# Case Study: A Minibinder for a YlxR Domain-Containing Protein

The target is a YlxR domain-containing protein from Propionibacteriales.

Target sequence: MDSLLGDTRHEDGPVRTCVGCRQRATKRELLRVVARSDSDDQDASWSVEPDPTGSAAGRGAHLHPTDTCLALAERSRAFARALRHDVRGRGVLRLDRLREHLAARTTTN

Starting binder: PSPYEIERALDRLIDEVIRRNPRVLLMYLEFRRGRYYADLEVLDGGGRPRWYERPARTWSELEDAIAEILREAARAQ

Here is the predicted structure of the unmutated complex.
Amino acid sequence: MDSLLGDTRHEDGPVRTCVGCRQRATKRELLRVVARSDSDDQDASWSVEPDPTGSAAGRGAHLHPTDTCLALAERSRAFARALRHDVRGRGVLRLDRLREHLAARTTTN
Amino acid sequence: PSPYEIERALDRLIDEVIRRNPRVLLMYLEFRRGRYYADLEVLDGGGRPRWYERPARTWSELEDAIAEILREAARAQ
């Protein structure tokens, strides 16, 4: 387990603000989320989808992957504004998939 | 530039602005259909959060728009 690799790189990475607690953190500590339509219909609902790889196209928001920060974001309706979803549609952003993702993280530890 | 190069540049710009400006709460930059869009939530001089939105056609205009947002927020009461 011997390594001669020093910490010569600055590996903190970029910082963002959690939409829940409004604290700064590295992108590595935060979960990126995006808005996604459930179907192509005009009446389609929209969901906040976790993007753990950071590869999903479009506008993303960042959140500590904790129930506390999810609740804060939900209370302040932060996802709709951050993802620019409620400007025209007035639709509800469903959080089911994000909640399932966070629950899976805590139960598999 | 490729889509990946644009995204990396936007990420670097966001990181630079956030690190230098404690009053920036949320910041979103997009490039879509040949235009940049900046959306910032910034604490004003009175400590209240406000949203600022600016389009820009060039990278230089995007940087100018961000700077103008930060100056405008700092002067608001």

Every structure and every change in binding described here was computed, and none was confirmed by measurement.

## R19E/Y28V/D39E

The R19E/Y28V/D39E variant's affinity for the target was estimated to be lower than that of the running best, here the starting binder, which was kept. In helix 1, binder R19 had used its side chain to hydrogen-bond the backbone of target G13 and had packed against V15; E19 kept only slight contact with H10 and R24. On strand 1, Y28 had covered target R59 and G60, while V28 touched R59 and A82. On strand 2, D39 had paired with R59 and R84, but E39 held only R59. The smaller, non-aromatic valine may have covered the arginine less well, though the three edits cannot be separated.

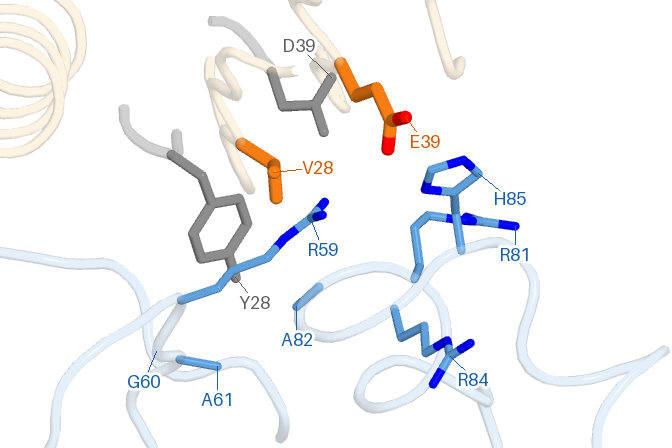
Binder edits Y28V and D39E near target R59, R81, A82 and R84, with old side chains gray, new ones orange and target residues blue. The close-ups each come from a single predicted structure, whose polar contacts are dashed; the text follows the consensus of the predictions, so the two can differ.

## I18R

I18R in the binder: predicted to weaken binding to the target greatly. The starting binder remained the running best. I18, in helix 1, had packed against target V15, R16 and R24, and its backbone had hydrogen-bonded R24. With R18, the model could not settle on a reliable placement. A likely reason is charge: the edit put a bulky positive side chain where a nonpolar one had sat beside two target arginines.

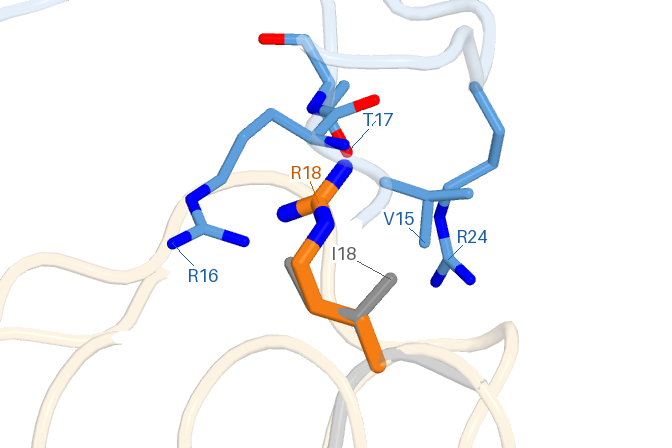
Binder edit I18R laid onto the earlier design's pose, near target V15, R16, T17 and R24.

## D11E

If the binder is given D11E, it will likely bind the target much better, so this candidate became the running best. The residue lies in helix 1, and both D11 and the longer E11 formed salt bridges with target R16 and K27. The differences arose elsewhere. Binder D15 gained a salt bridge with R16 and D39 gained one with R81, while I14 lost its packing on R16, I18 its packing on R24, and D15 its hydrogen bond to the backbone of V15. The added charge pairing may have helped, but the contacts at position 11 do not themselves explain so large a gain.

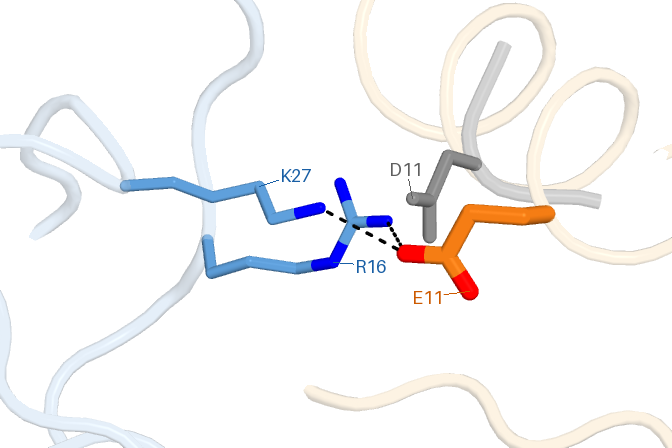
Binder edit D11E near target R16 and K27.

## L25Q

Binding was evaluated computationally for L25Q, which hurt predicted binding severely; the D11E design stayed in place. L25 sits on strand 1, where its backbone had hydrogen-bonded target T17. The model gave no trustworthy arrangement for Q25. Exchanging a nonpolar side chain for a polar one need not break a backbone bond, so the recorded contact does not account for the loss.

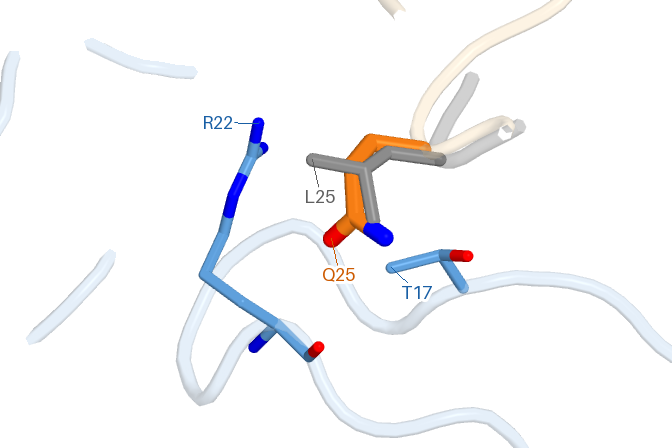
Binder edit L25Q laid onto the earlier design's pose, near target T17 and R22.

## D15N/R19H/E41M

The model suggested that D15N/R19H/E41M left affinity for the target far lower than before, and the candidate was set aside. In helix 1, D15 had packed on target P14 and paired with R16, while R19 had no lasting contact in this background. On strand 2, E41 had formed a salt bridge with R22. No dependable pose emerged for the variant. Two of the edits replaced an acid facing an arginine with a neutral side chain, a plausible cause, although the effects were not isolated.

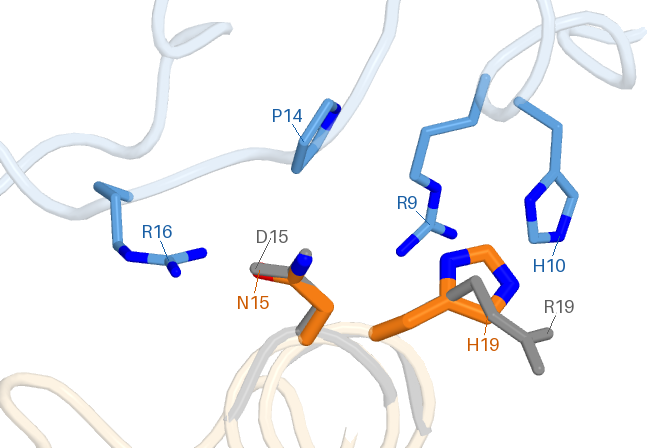
Binder edits D15N and R19H laid onto the earlier design's pose, near target R9, H10, P14 and R16.

## E41D

Note: E41D was expected to weaken the complex with the target, so the D11E design was retained. The shorter acid on strand 2 exchanged E41's salt bridge with target R22 for one with R81, and the pose shifted. Binder L26 now packed on A82, Y28 on G58 and D39 on R59. Against these gains, the backbones of N21 and V24 lost their hydrogen bonds to R24, and that of L25 lost its bond to T17. Those lost bonds may have outweighed the new contacts.

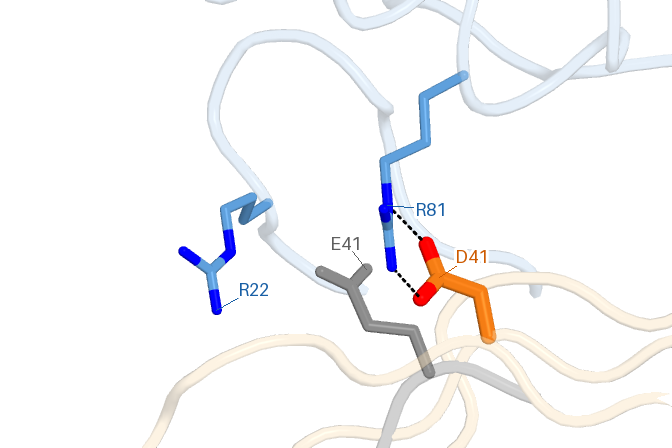
Binder edit E41D near target R22 and R81.

## D15A/L26F/D39Y

The D15A/L26F/D39Y variant's affinity for the target was estimated to be far lower than that of the running best, which did not change. D15 had packed on target P14 and paired with R16; L26, on strand 1, had packed on T17 and V19; D39 had formed salt bridges with R59, R81 and R84. The variant's position on the target could not be predicted with confidence. Removing two negative charges from an arginine-rich surface probably contributed, but the share due to each edit, including the bulkier F26, is unknown.

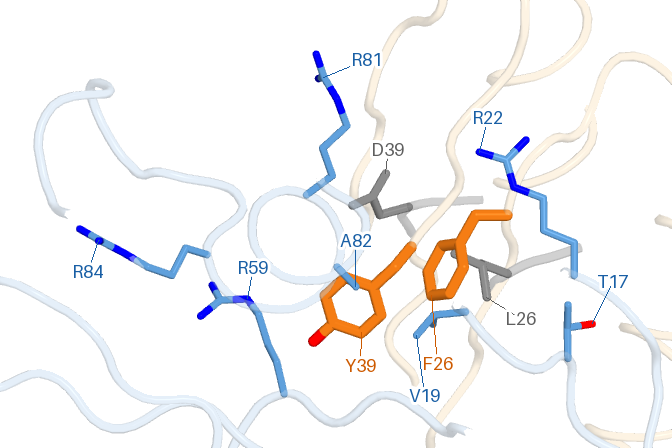
Binder edits L26F and D39Y near target T17, V19, R22, R59, R81, A82 and R84.

## D15K

D15K in the binder: predicted to weaken binding to the target greatly. The D11E design was kept. This edit tested position 15 alone. D15 had packed on target P14 and formed a salt bridge with R16; K15 yielded no reliable pose. The reversal of charge offers a simple explanation, since lysine would be expected to repel R16 rather than pair with it.

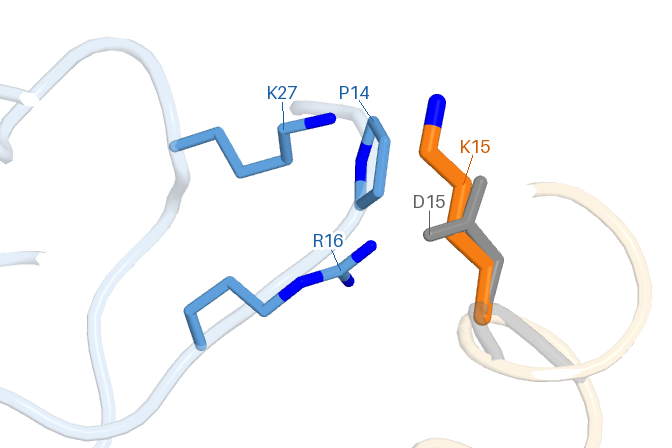
Binder edit D15K laid onto the earlier design's pose, near target P14, R16 and K27.

## I18V/L26N/E41D

If the binder is given I18V/L26N/E41D, it will likely bind the target better, and the candidate became the running best. V18 packed on target V15, R16 and R24, where I18 had packed on R16 and hydrogen-bonded R24 through its backbone. The side chain of N26 hydrogen-bonded the backbones of G60 and A82, replacing L26's packing on T17 and V19. D41 paired with R81 instead of R22.

The pose shifted, with further contacts both gained and lost. E41D alone had been predicted to hurt, so its effect seems to depend on its surroundings. N26's new polar contacts may have helped, but no single edit can be credited.

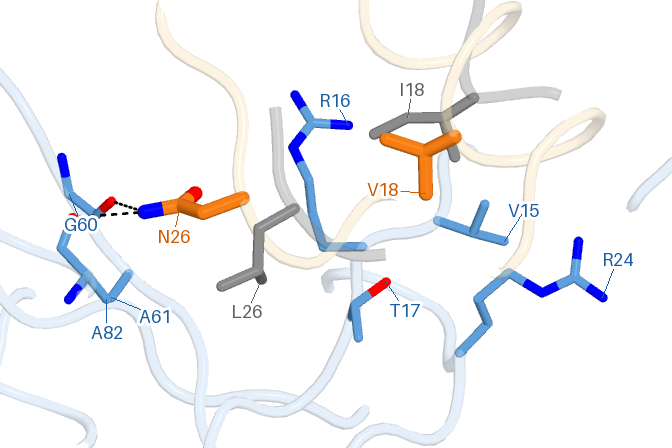
Binder edits I18V and L26N near target V15, R16, T17, R24, G60, A61 and A82.

## P22L

Binding was evaluated computationally for P22L, which hurt predicted binding severely; the running best stood. P22 lies in the loop after helix 1 and had packed on target R24. L22 left the model without a convincing pose. Leucine is also nonpolar, so the lost contact alone does not explain the size of the drop.

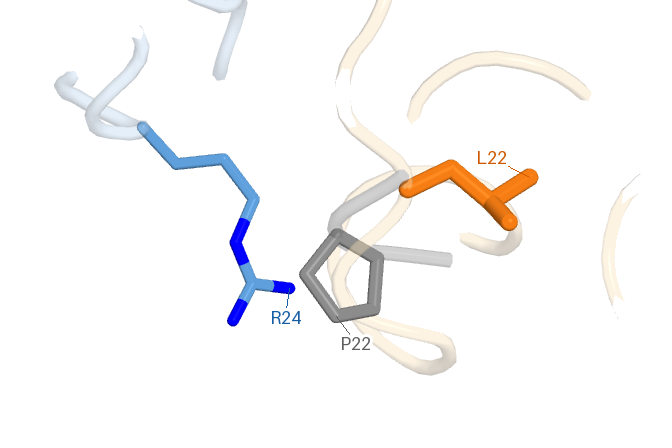
Binder edit P22L laid onto the earlier design's pose, near target R24.

## R19K/L25A/Y28E

The model suggested that R19K/L25A/Y28E left affinity for the target far lower than before, and the candidate was not adopted. K19 still packed on target V15 but lost R19's hydrogen bonds to G13 and R24. A25 made only slight contact with T17, where L25 had packed on R22. E28 gained a salt bridge with R32 and bonded the backbone of G60, but gave up Y28's packing on G58 and R59. The smaller A25 and the loss of the aromatic ring may both have reduced surface cover, though the edits were not tested separately.

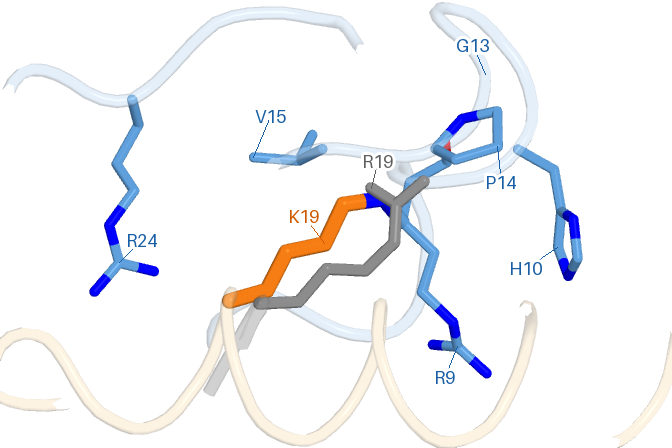
Binder edit R19K near target R9, H10, G13, P14, V15 and R24.

## D15L

Note: D15L was expected to weaken the complex with the target greatly, so the running best was unchanged. In this background, D15 had packed on target P14 and hydrogen-bonded the backbone of V15 through its side chain. L15 gave no dependable placement. Leucine can offer neither that hydrogen bond nor a negative charge to the nearby basic residues, which probably explains the result.

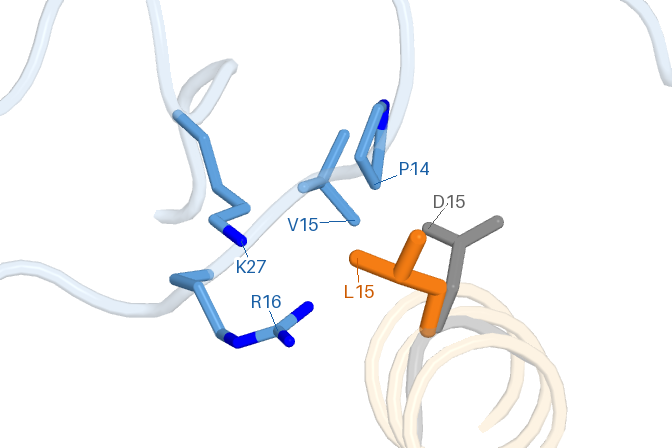
Binder edit D15L laid onto the earlier design's pose, near target P14, V15, R16 and K27.

## L25Q in the I18V/L26N/E41D background

The L25Q variant's affinity for the target was estimated to be higher than that of the running best, which it replaced. L25 had packed on target R22, whereas Q25 hydrogen-bonded it. The pose also shifted: D15 gained salt bridges with R16 and K27, and N21's backbone regained its bond to R24, while some helix 1 packing on R16 was lost.

The same edit had fared badly before I18V/L26N/E41D was adopted. In that earlier background E41 had paired with R22; with D41 turned to R81, R22 may have been freer to meet a polar partner.

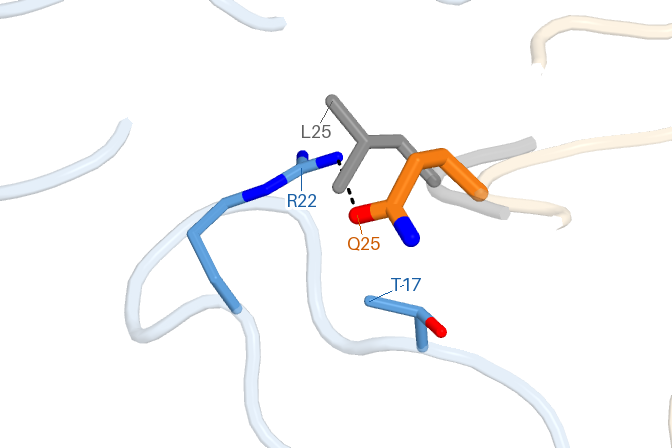
Binder edit L25Q near target T17 and R22.

## V18I/D39R/A67D

V18I/D39R/A67D in the binder: predicted to weaken binding to the target greatly. The running best was kept. I18 retained the backbone bond to target R24 and packed on V15 and R16. Position 67, in helix 2, had no lasting target contact before or after. R39, however, placed a positive charge near R59, where D39 had paired with R59 and R84. Repulsion there is the likeliest cause, though the edits came together.

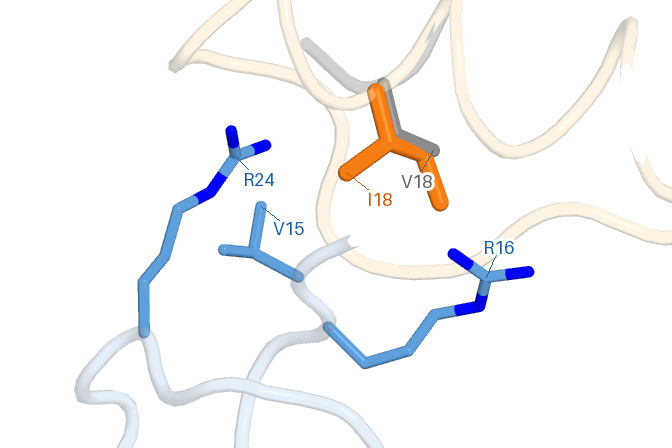
Binder edit V18I near target V15, R16 and R24.

## D15M/Q25W/D39Q

If the binder is given D15M/Q25W/D39Q, it will likely bind the target much worse, so the candidate was dropped. D15 had packed on target P14 and paired with R16 and K27, Q25 had hydrogen-bonded R22, and D39 had paired with R59 and R84. The variant had no trustworthy pose. Two acids were lost from a basic surface, which may explain much of the decline, but the edits cannot be ranked.

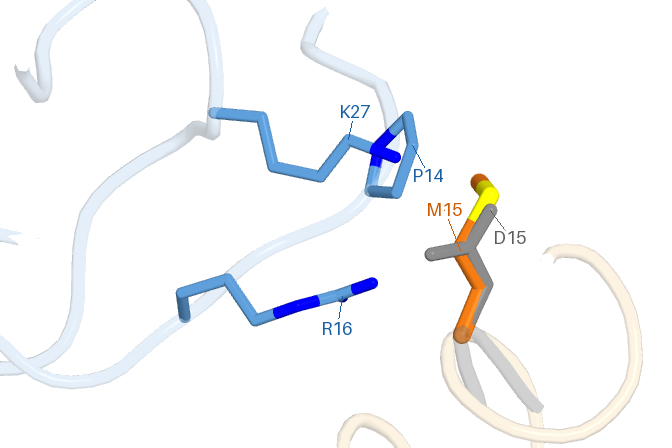
Binder edit D15M laid onto the earlier design's pose, near target P14, R16 and K27.

## Q25K

Binding was evaluated computationally for Q25K, which hurt predicted binding, and Q25 was retained. K25 packed on target T17 but lost the hydrogen bond to R22 and brought its positive charge close to R24. Binder D39 also lost its salt bridge with R84. Like-charge repulsion is a reasonable explanation.

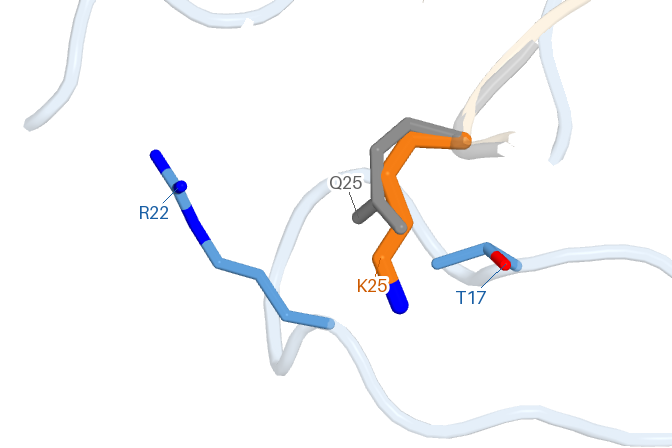
Binder edit Q25K near target T17 and R22.

## D39S

The model suggested that D39S left affinity for the target about where it was, and the running best kept D39. S39 exchanged packing on target R59 and salt bridges with R59 and R84 for a hydrogen bond to R59. Nearby, binder E53 gained a salt bridge with R59, which may have compensated for the lost charge.

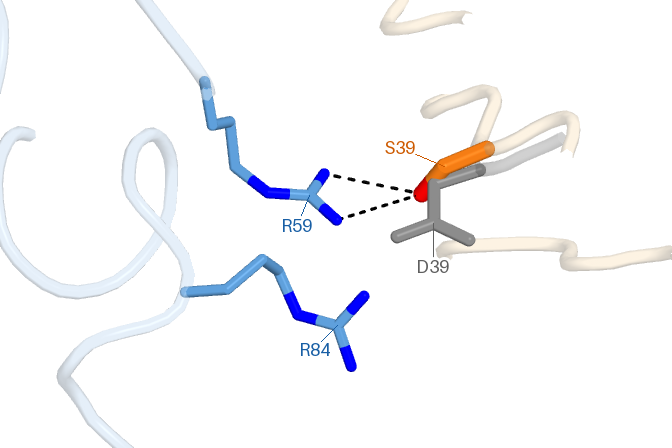
Binder edit D39S near target R59 and R84.

## The design carried to the end

The overall best candidate combined D11E, I18V, L25Q, L26N and E41D, and was predicted to bind far better than the starting binder.

Final binder: PSPYEIERALERLIDEVVRRNPRVQNMYLEFRRGRYYADLDVLDGGGRPRWYERPARTWSELEDAIAEILREAARAQ

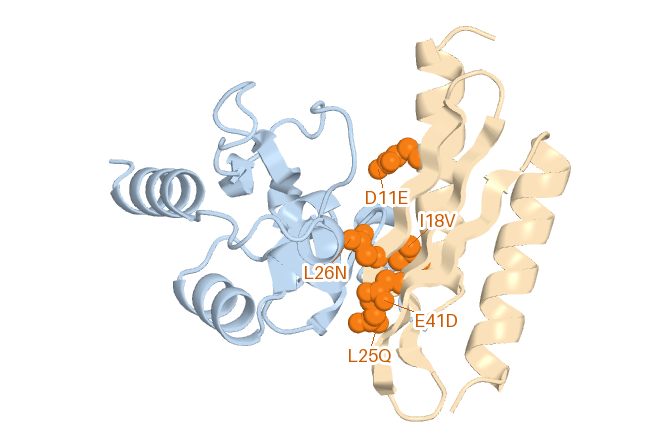
The whole final complex, with the target pale blue, the binder pale orange and the side chains that differ from the start shown as orange spheres.

## What this target wants from a binder

The predictions favor negative charge against a strongly basic surface. Binder position 15 gives the clearest lesson: it favors aspartate, facing target R16 and K27. Lysine and leucine each failed there alone, and asparagine, alanine and methionine failed in combinations. Position 11 favors glutamate over aspartate, although both reach the same two residues.

Position 18 favors a modest nonpolar side chain against V15; arginine is to be avoided. Position 25 favors glutamine facing R22, but only in the later background, and lysine was worse there. Asparagine at 26 and aspartate at 41 belong to a successful combination, so their separate value remains open; aspartate at 41 was unfavorable when tried alone earlier.

Position 28 appears to suit tyrosine over G58 and R59, since valine and glutamate appeared only in losing combinations. Position 39 suits aspartate but tolerates serine; arginine there is a doubtful choice. P22 is best left alone, as are the backbone bonds from N21 and V24 to R24. Above all, the predictions advise against adding positive charge beside the target's arginines, and against judging an edit apart from its background.